The target is a glutaredoxin domain-containing protein from the Terrabacteria group.

Target sequence: MTQDRGASLGLSEGIIIYGTDWCPDCIRARRFLDRNKVAYTWIDTDKDRLAEAFVRHSNNGKRIVPTILFPDGTILAEPSDQALAEKLELPE

Starting minibinder sequence: SPMNEDRLILTAMFARIAKALTSLIALKNTLKNAQTFLFALKEGQKAQGAEDSPFFNKHISDLKRIIARLKRKIKALQ

Nothing here is measured in a lab: every structure and every effect on binding is a computed prediction.

What happens with arginine in place of Ile9, a residue in the binder's first helix that only grazes the target's Thr41? Predicted affinity is lower. The variant has no reliable pose, so the arginine's contacts are unknown, though a long, charged side chain may fit here less well than a compact nonpolar one. The starting design remains the baseline, the best design so far, on which each variant is built and against which it is judged.

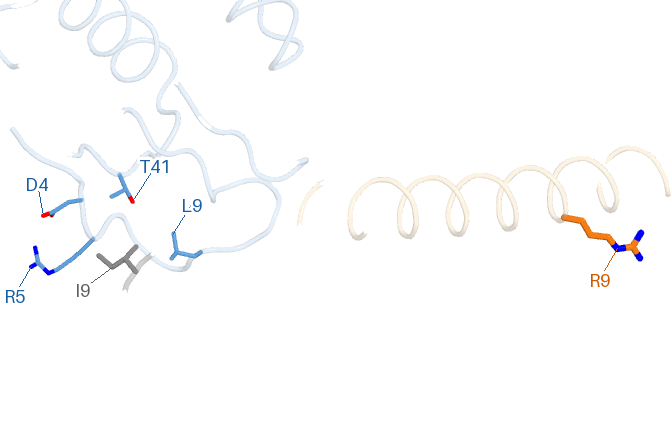
Arginine (orange) in place of Ile9 (gray), laid onto the starting pose, with target residues Asp4, Arg5, Leu9 and Thr41 in blue. In every panel, a dashed line is a polar contact in that particular model; a bond that most other predictions lack is treated as absent in the text.

Gly44, in the binder's second helix, brushes the target's Leu50; what does glutamate do in its place? Computed binding goes up, and this variant becomes the baseline. Glu44 lies against the target's Arg49 and forms a salt bridge with it, while the binder's Phe37 gains contact with Leu50. The charge pairing is the likely reason, and glutamate also favors a helix more than glycine does.

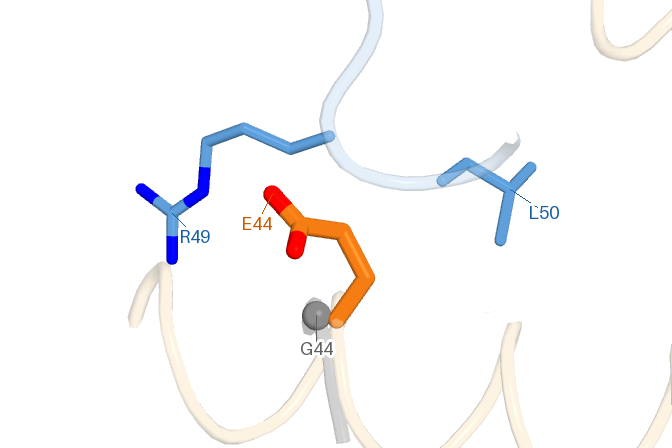
Glutamate in place of Gly44, with the target's Arg49 and Leu50.

Does arginine in place of Leu21, a binder loop residue with no lasting target contact in the baseline, make a difference? Predicted binding is essentially unchanged, and the mutation is not kept. Arg21 finds no steady partner either, which may explain the tolerance. The pose does move: binder residues Arg7 and Met13 lose packing, while Asn33 and Glu44 gain some.

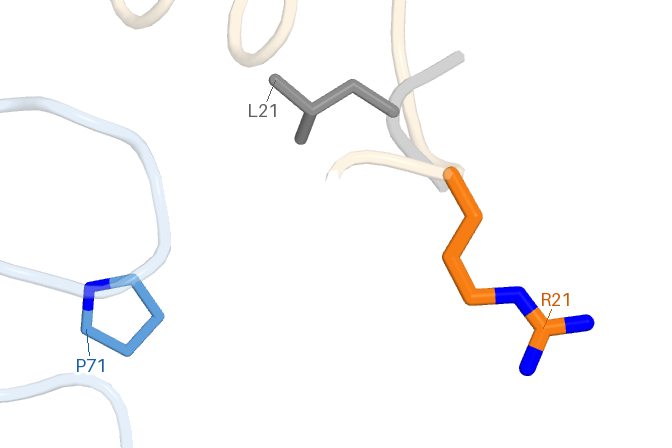
Arginine in place of Leu21, with the target's Pro71.

Ala26 in the binder's second helix rests against the target's Asp72, so how does arginine fare in its place? The mutation is predicted to destabilize the complex, and alanine stays. Arg26 still touches Asp72 but forms no salt bridge, despite the opposite charges. The pose shifts and the binder's Arg7 and Met13 lose packing, yet the same losses carried no net cost in the previous variant, so the contacts do not explain this result.

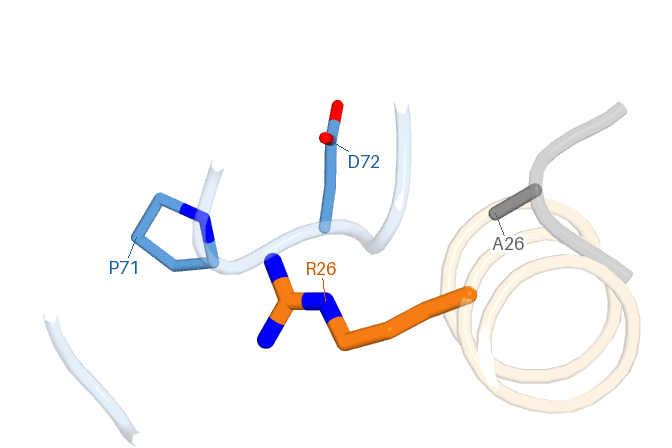
Arginine in place of Ala26, with the target's Pro71 and Asp72.

What about tryptophan in place of Ala40, where the binder's second helix meets the target's Ala53? Predicted affinity is far lower, and the baseline stands. No dependable pose emerges. An alanine facing an alanine lets two helices approach closely, so there is probably no room for tryptophan's large ring.

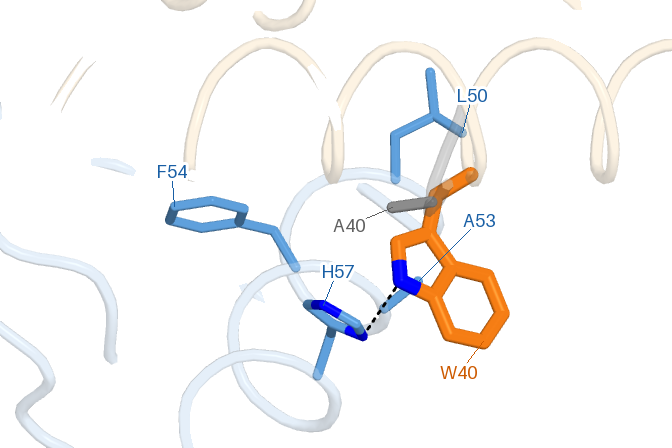
Tryptophan in place of Ala40, with the target's Leu50, Ala53, Phe54 and His57.

What is the effect of glutamine in place of Glu44, the binder's salt-bridge partner for the target's Arg49? Computed binding goes down sharply, so glutamate is retained. This variant cannot be placed on the target with any certainty. Glutamine is about the size of glutamate but neutral, which suggests that the negative charge is what matters opposite Arg49.

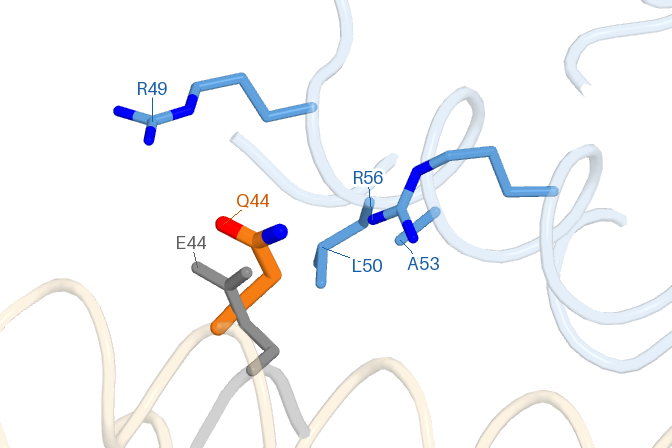
Glutamine in place of Glu44, with the target's Arg49, Leu50, Ala53 and Arg56.

Asp6 in the binder's first helix touches the target's Ile43 and the similarly charged Asp48; what follows from histidine in its place? Predicted binding is greatly improved, giving a new baseline. His6 hydrogen-bonds to Asp48 and leans on the target's Leu50. The pose shifts, bringing the binder's Leu8 and Ile9 against Ile43, and Ile9 against the target's Tyr18, while Arg7 and Met13 on the binder lose some packing. The gain probably comes from exchanging repulsion between acidic side chains for a hydrogen bond and a ring that can pack.

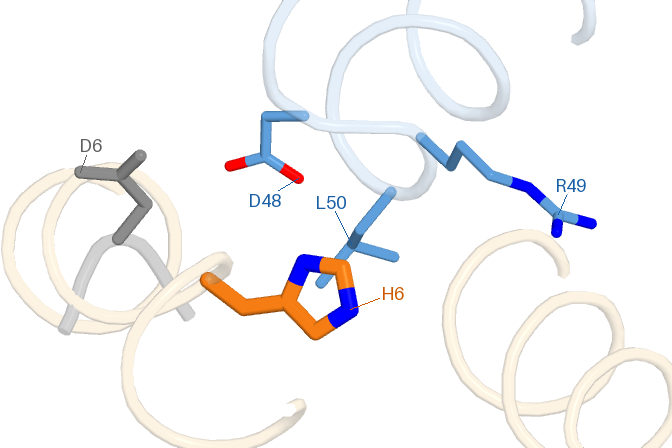
Histidine in place of Asp6, with the old binder laid onto the new pose beside the target's Asp48, Arg49 and Leu50.

How does the binder respond to isoleucine in place of Arg7, lysine in place of Ile17 and arginine in place of Ile25, when none of these helical residues has a stable target contact? Predicted affinity is higher, and all three mutations are carried forward. In the first helix, Ile7 settles against the target's Leu50, and Lys17 lies along the target's Pro71 and hydrogen-bonds to its backbone. Arg25, in the second helix, stays unengaged. The pose moves so that the binder's Pro2 and Met3 reach the target stretch from Lys47 to Arg49, while its Leu8 and Ile9 give up their recent contacts. Nonpolar packing around Leu50 is a plausible contributor, but no single mutation can be credited.

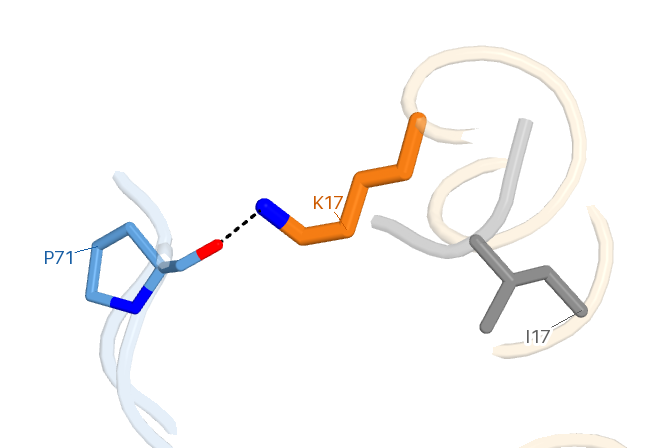
Lysine in place of Ile17, with the old binder laid onto the new pose beside the target's Pro71.

Glu43 in the binder's second helix hydrogen-bonds to the target's His57; does glutamine in its place matter? Computed binding stays about level, and the baseline keeps glutamate. Gln43 also hydrogen-bonds to His57. Unlike position 44 next door, this site seems to be served just as well by a neutral polar group.

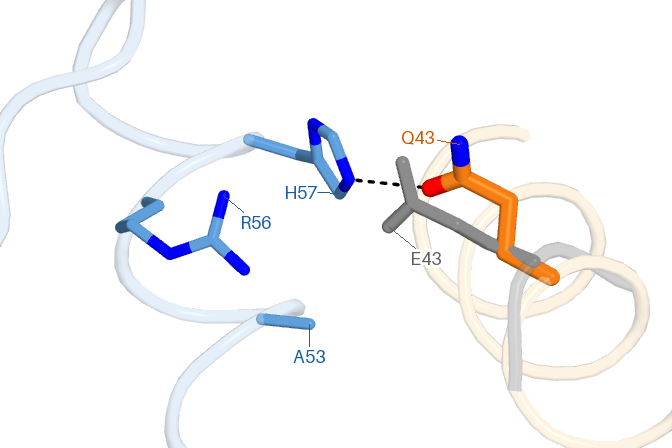
Glutamine in place of Glu43, with the target's Ala53, Arg56 and His57.

What does histidine do in place of the binder's Ala26, which still sits against the target's Asp72? Predicted affinity is about the same, so the mutation is not adopted. His26 maintains that contact. Elsewhere, the binder's Leu41 and Glu44 meet the target's Leu50, and its Lys17 loses packing against Pro71. Position 26 can apparently hold something larger than alanine, although histidine brings no advantage.

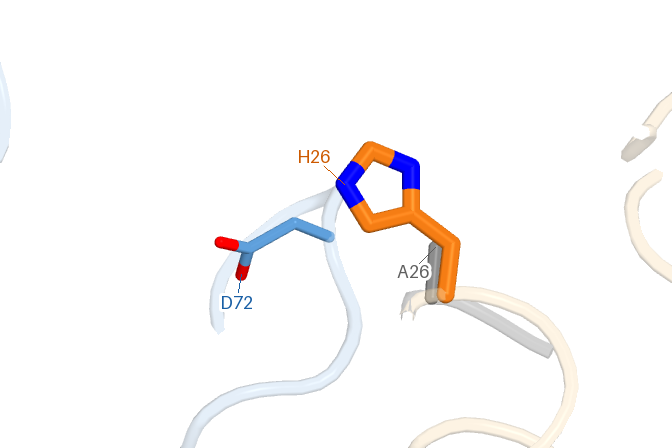
Histidine in place of Ala26, with the target's Asp72.

What comes of combining methionine in place of Ile9, glutamate in place of Asn29 and tyrosine in place of Asn33? In the baseline, Ile9 touches the target's Leu11, while Asn29 and Asn33, in the second helix, hydrogen-bond to the target backbone at Asp72 and Gly73 respectively. The combination is predicted to destabilize the complex severely and is dropped. Met9 now contacts the target's Ile16, Thr41 and Ile43, and Tyr33 its Phe54, Ser58 and Ile75, but Glu29 scarcely reaches Gly73 and the asparagines' hydrogen bonds are gone. Losing those bonds, or bringing a negative charge near Asp72, may outweigh the added packing, though the three effects cannot be separated.

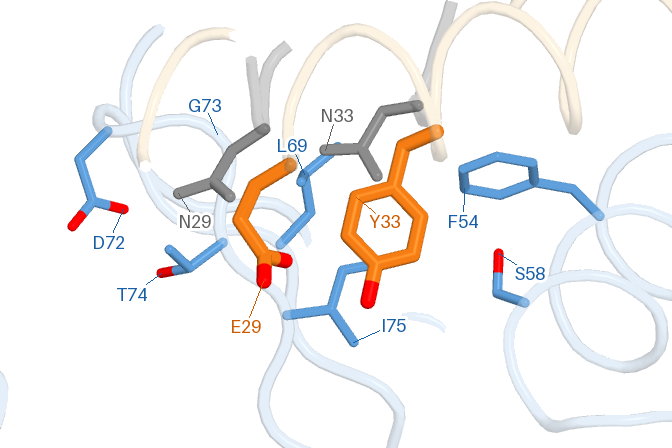
Tyrosine in place of Asn33 and glutamate in place of Asn29, with the target's Phe54, Ser58, Leu69, Asp72, Gly73, Thr74 and Ile75.

How does a variant fare with tyrosine in place of His6, lysine in place of Ala20 and isoleucine in place of Thr36? His6 now hydrogen-bonds to the target's Tyr18 and Asp48 and nestles among its Ile43, Leu50 and Ala51. Ala20 in the first helix has no steady partner, and Thr36 in the second touches the target's Phe54 and His57. Predicted binding is roughly unchanged, and the baseline holds. Tyr6 fills the same site and bonds to Tyr18, though it only packs against Asp48. Lys20 remains free, and Ile36 keeps threonine's partners. Largely preserved contacts probably account for the tie.

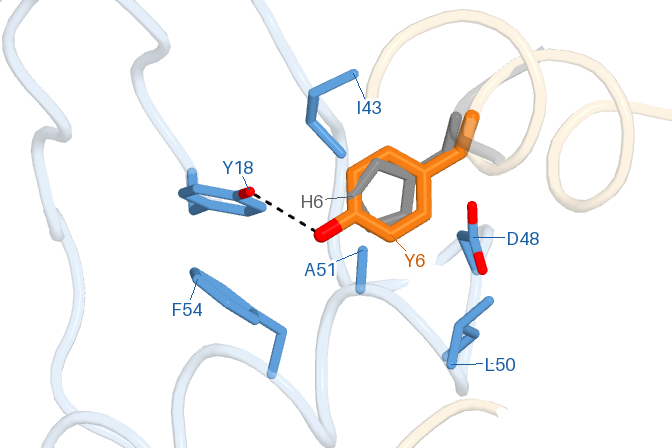
Tyrosine in place of His6, with the target's Tyr18, Ile43, Asp48, Leu50, Ala51 and Phe54.

What if the binder carries methionine in place of His6, tyrosine in place of Ala26 and serine in place of Glu44? On the target, the old residues respectively hydrogen-bond to Tyr18 and Asp48, touch Asp72 and pair with Arg49. Computed binding goes down steeply, and none of the mutations is kept. Met6 fits against the target's Tyr18, Leu50 and Ala51 without hydrogen bonding, Tyr26 still touches Asp72, and Ser44 only skims Arg49. The missing salt bridge is a likely cause, given the earlier result with glutamine at 44, but the other mutations may contribute.

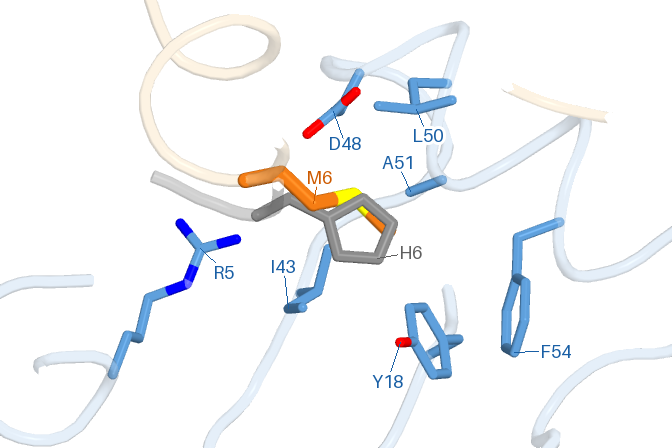
Methionine in place of His6, with the target's Arg5, Tyr18, Ile43, Asp48, Leu50, Ala51 and Phe54.

The binder's Lys17 lies along the target's Pro71 and bonds to its backbone; what happens with glycine in its place? Predicted affinity hardly moves, and lysine stays in the baseline. Gly17 makes no persistent contact. Among other adjustments, the binder's Asn29 loses its backbone hydrogen bond, while its Leu10 and Asn33 reach the target's Ile16 and Ile75. The lysine's contacts appear dispensable, perhaps because new packing compensates.

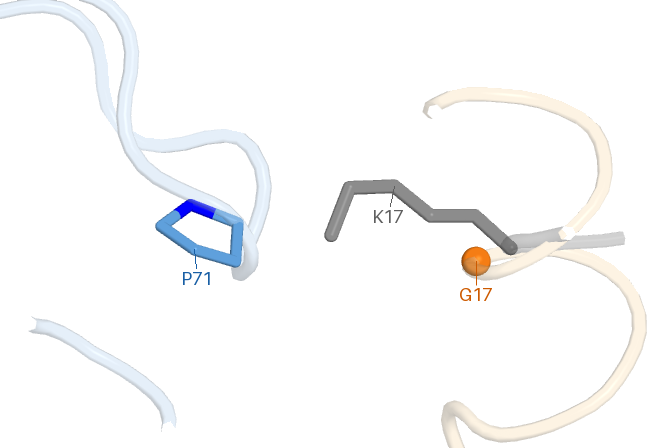
Glycine in place of Lys17, with the target's Pro71.

Does anything change with lysine in place of Ala68, which lies in the binder's third helix without a regular target contact? Predicted binding is effectively unchanged, so the baseline remains. Lys68 does not engage the target either, presumably because this position lies outside the interface.

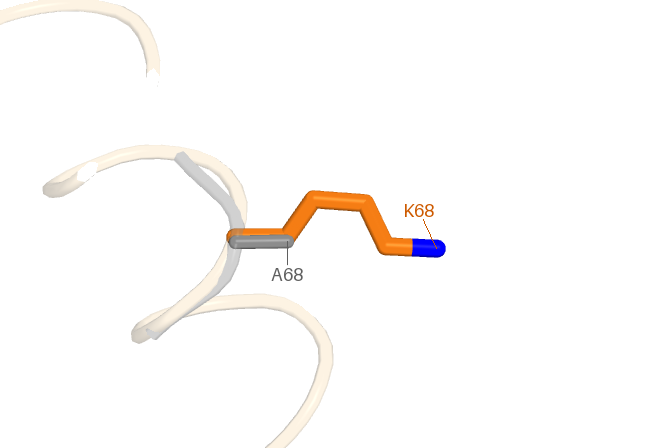
Lysine in place of Ala68, with no target residue near enough to be drawn.

Met3, near the start of the binder's first helix, lies across the target's Asp48, Arg49 and Leu50; how does tyrosine do in its place? Predicted binding is reduced, and methionine is retained. Tyr3 makes only glancing contact with Asp48 and Leu50. The binder's Pro2 also leaves the target's Lys47, and His6 loses its hydrogen bond to Asp48. A rigid ring probably follows this surface less well than flexible methionine and unsettles its neighbors.

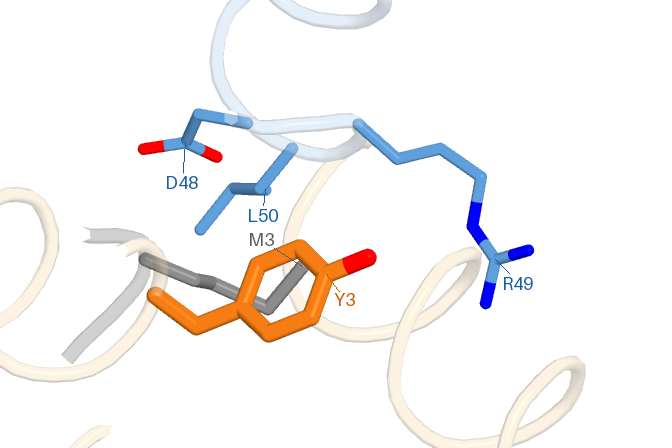
Tyrosine in place of Met3, with the target's Asp48, Arg49 and Leu50.

The best design overall differs from the start by His6, Ile7, Lys17, Arg25 and Glu44. Its predicted affinity is far higher than that of the starting design, and its interface is modelled with confidence.

Final sequence: SPMNEHILILTAMFARKAKALTSLRALKNTLKNAQTFLFALKEEQKAQGAEDSPFFNKHISDLKRIIARLKRKIKALQ

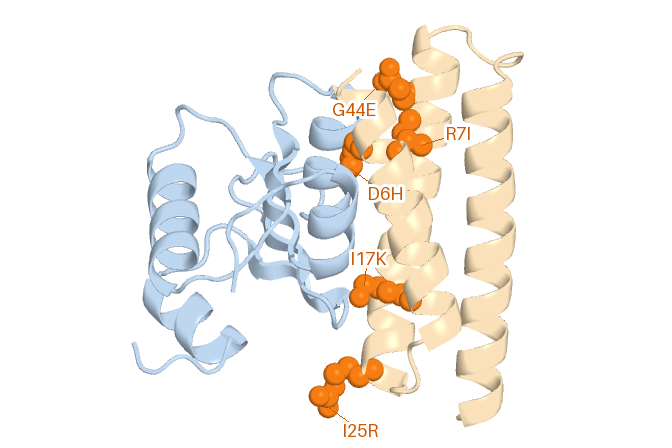
The whole final complex, with the target in pale blue, the binder in pale orange and the side chains that differ from the start as orange spheres.

Against this target, the predictions favor a binder whose first two helices complement the target's Asp48, Arg49 and Leu50. The clearest preferences are a negative charge at binder position 44, facing Arg49, and a hydrogen-bonding ring at position 6, near the target's Tyr18 and Asp48. Histidine serves there, and tyrosine is tolerated in one combination. Nonpolar side chains at positions 3, 7 and 37 surround Leu50, with methionine preferred to tyrosine at 3. Position 40 is best kept small opposite the target's Ala53. Asparagines at 29 and 33 appear worth keeping for their bonds to the target backbone, although that evidence comes from a combined variant.

The predictions argue against aspartate at binder position 6, a neutral residue at 44, bulk at 40 and arginine at 9 or 26. They are indifferent to the single mutations that put glycine at 17, arginine at 21, glutamine at 43 or lysine at 68, so those positions seem to offer the most freedom.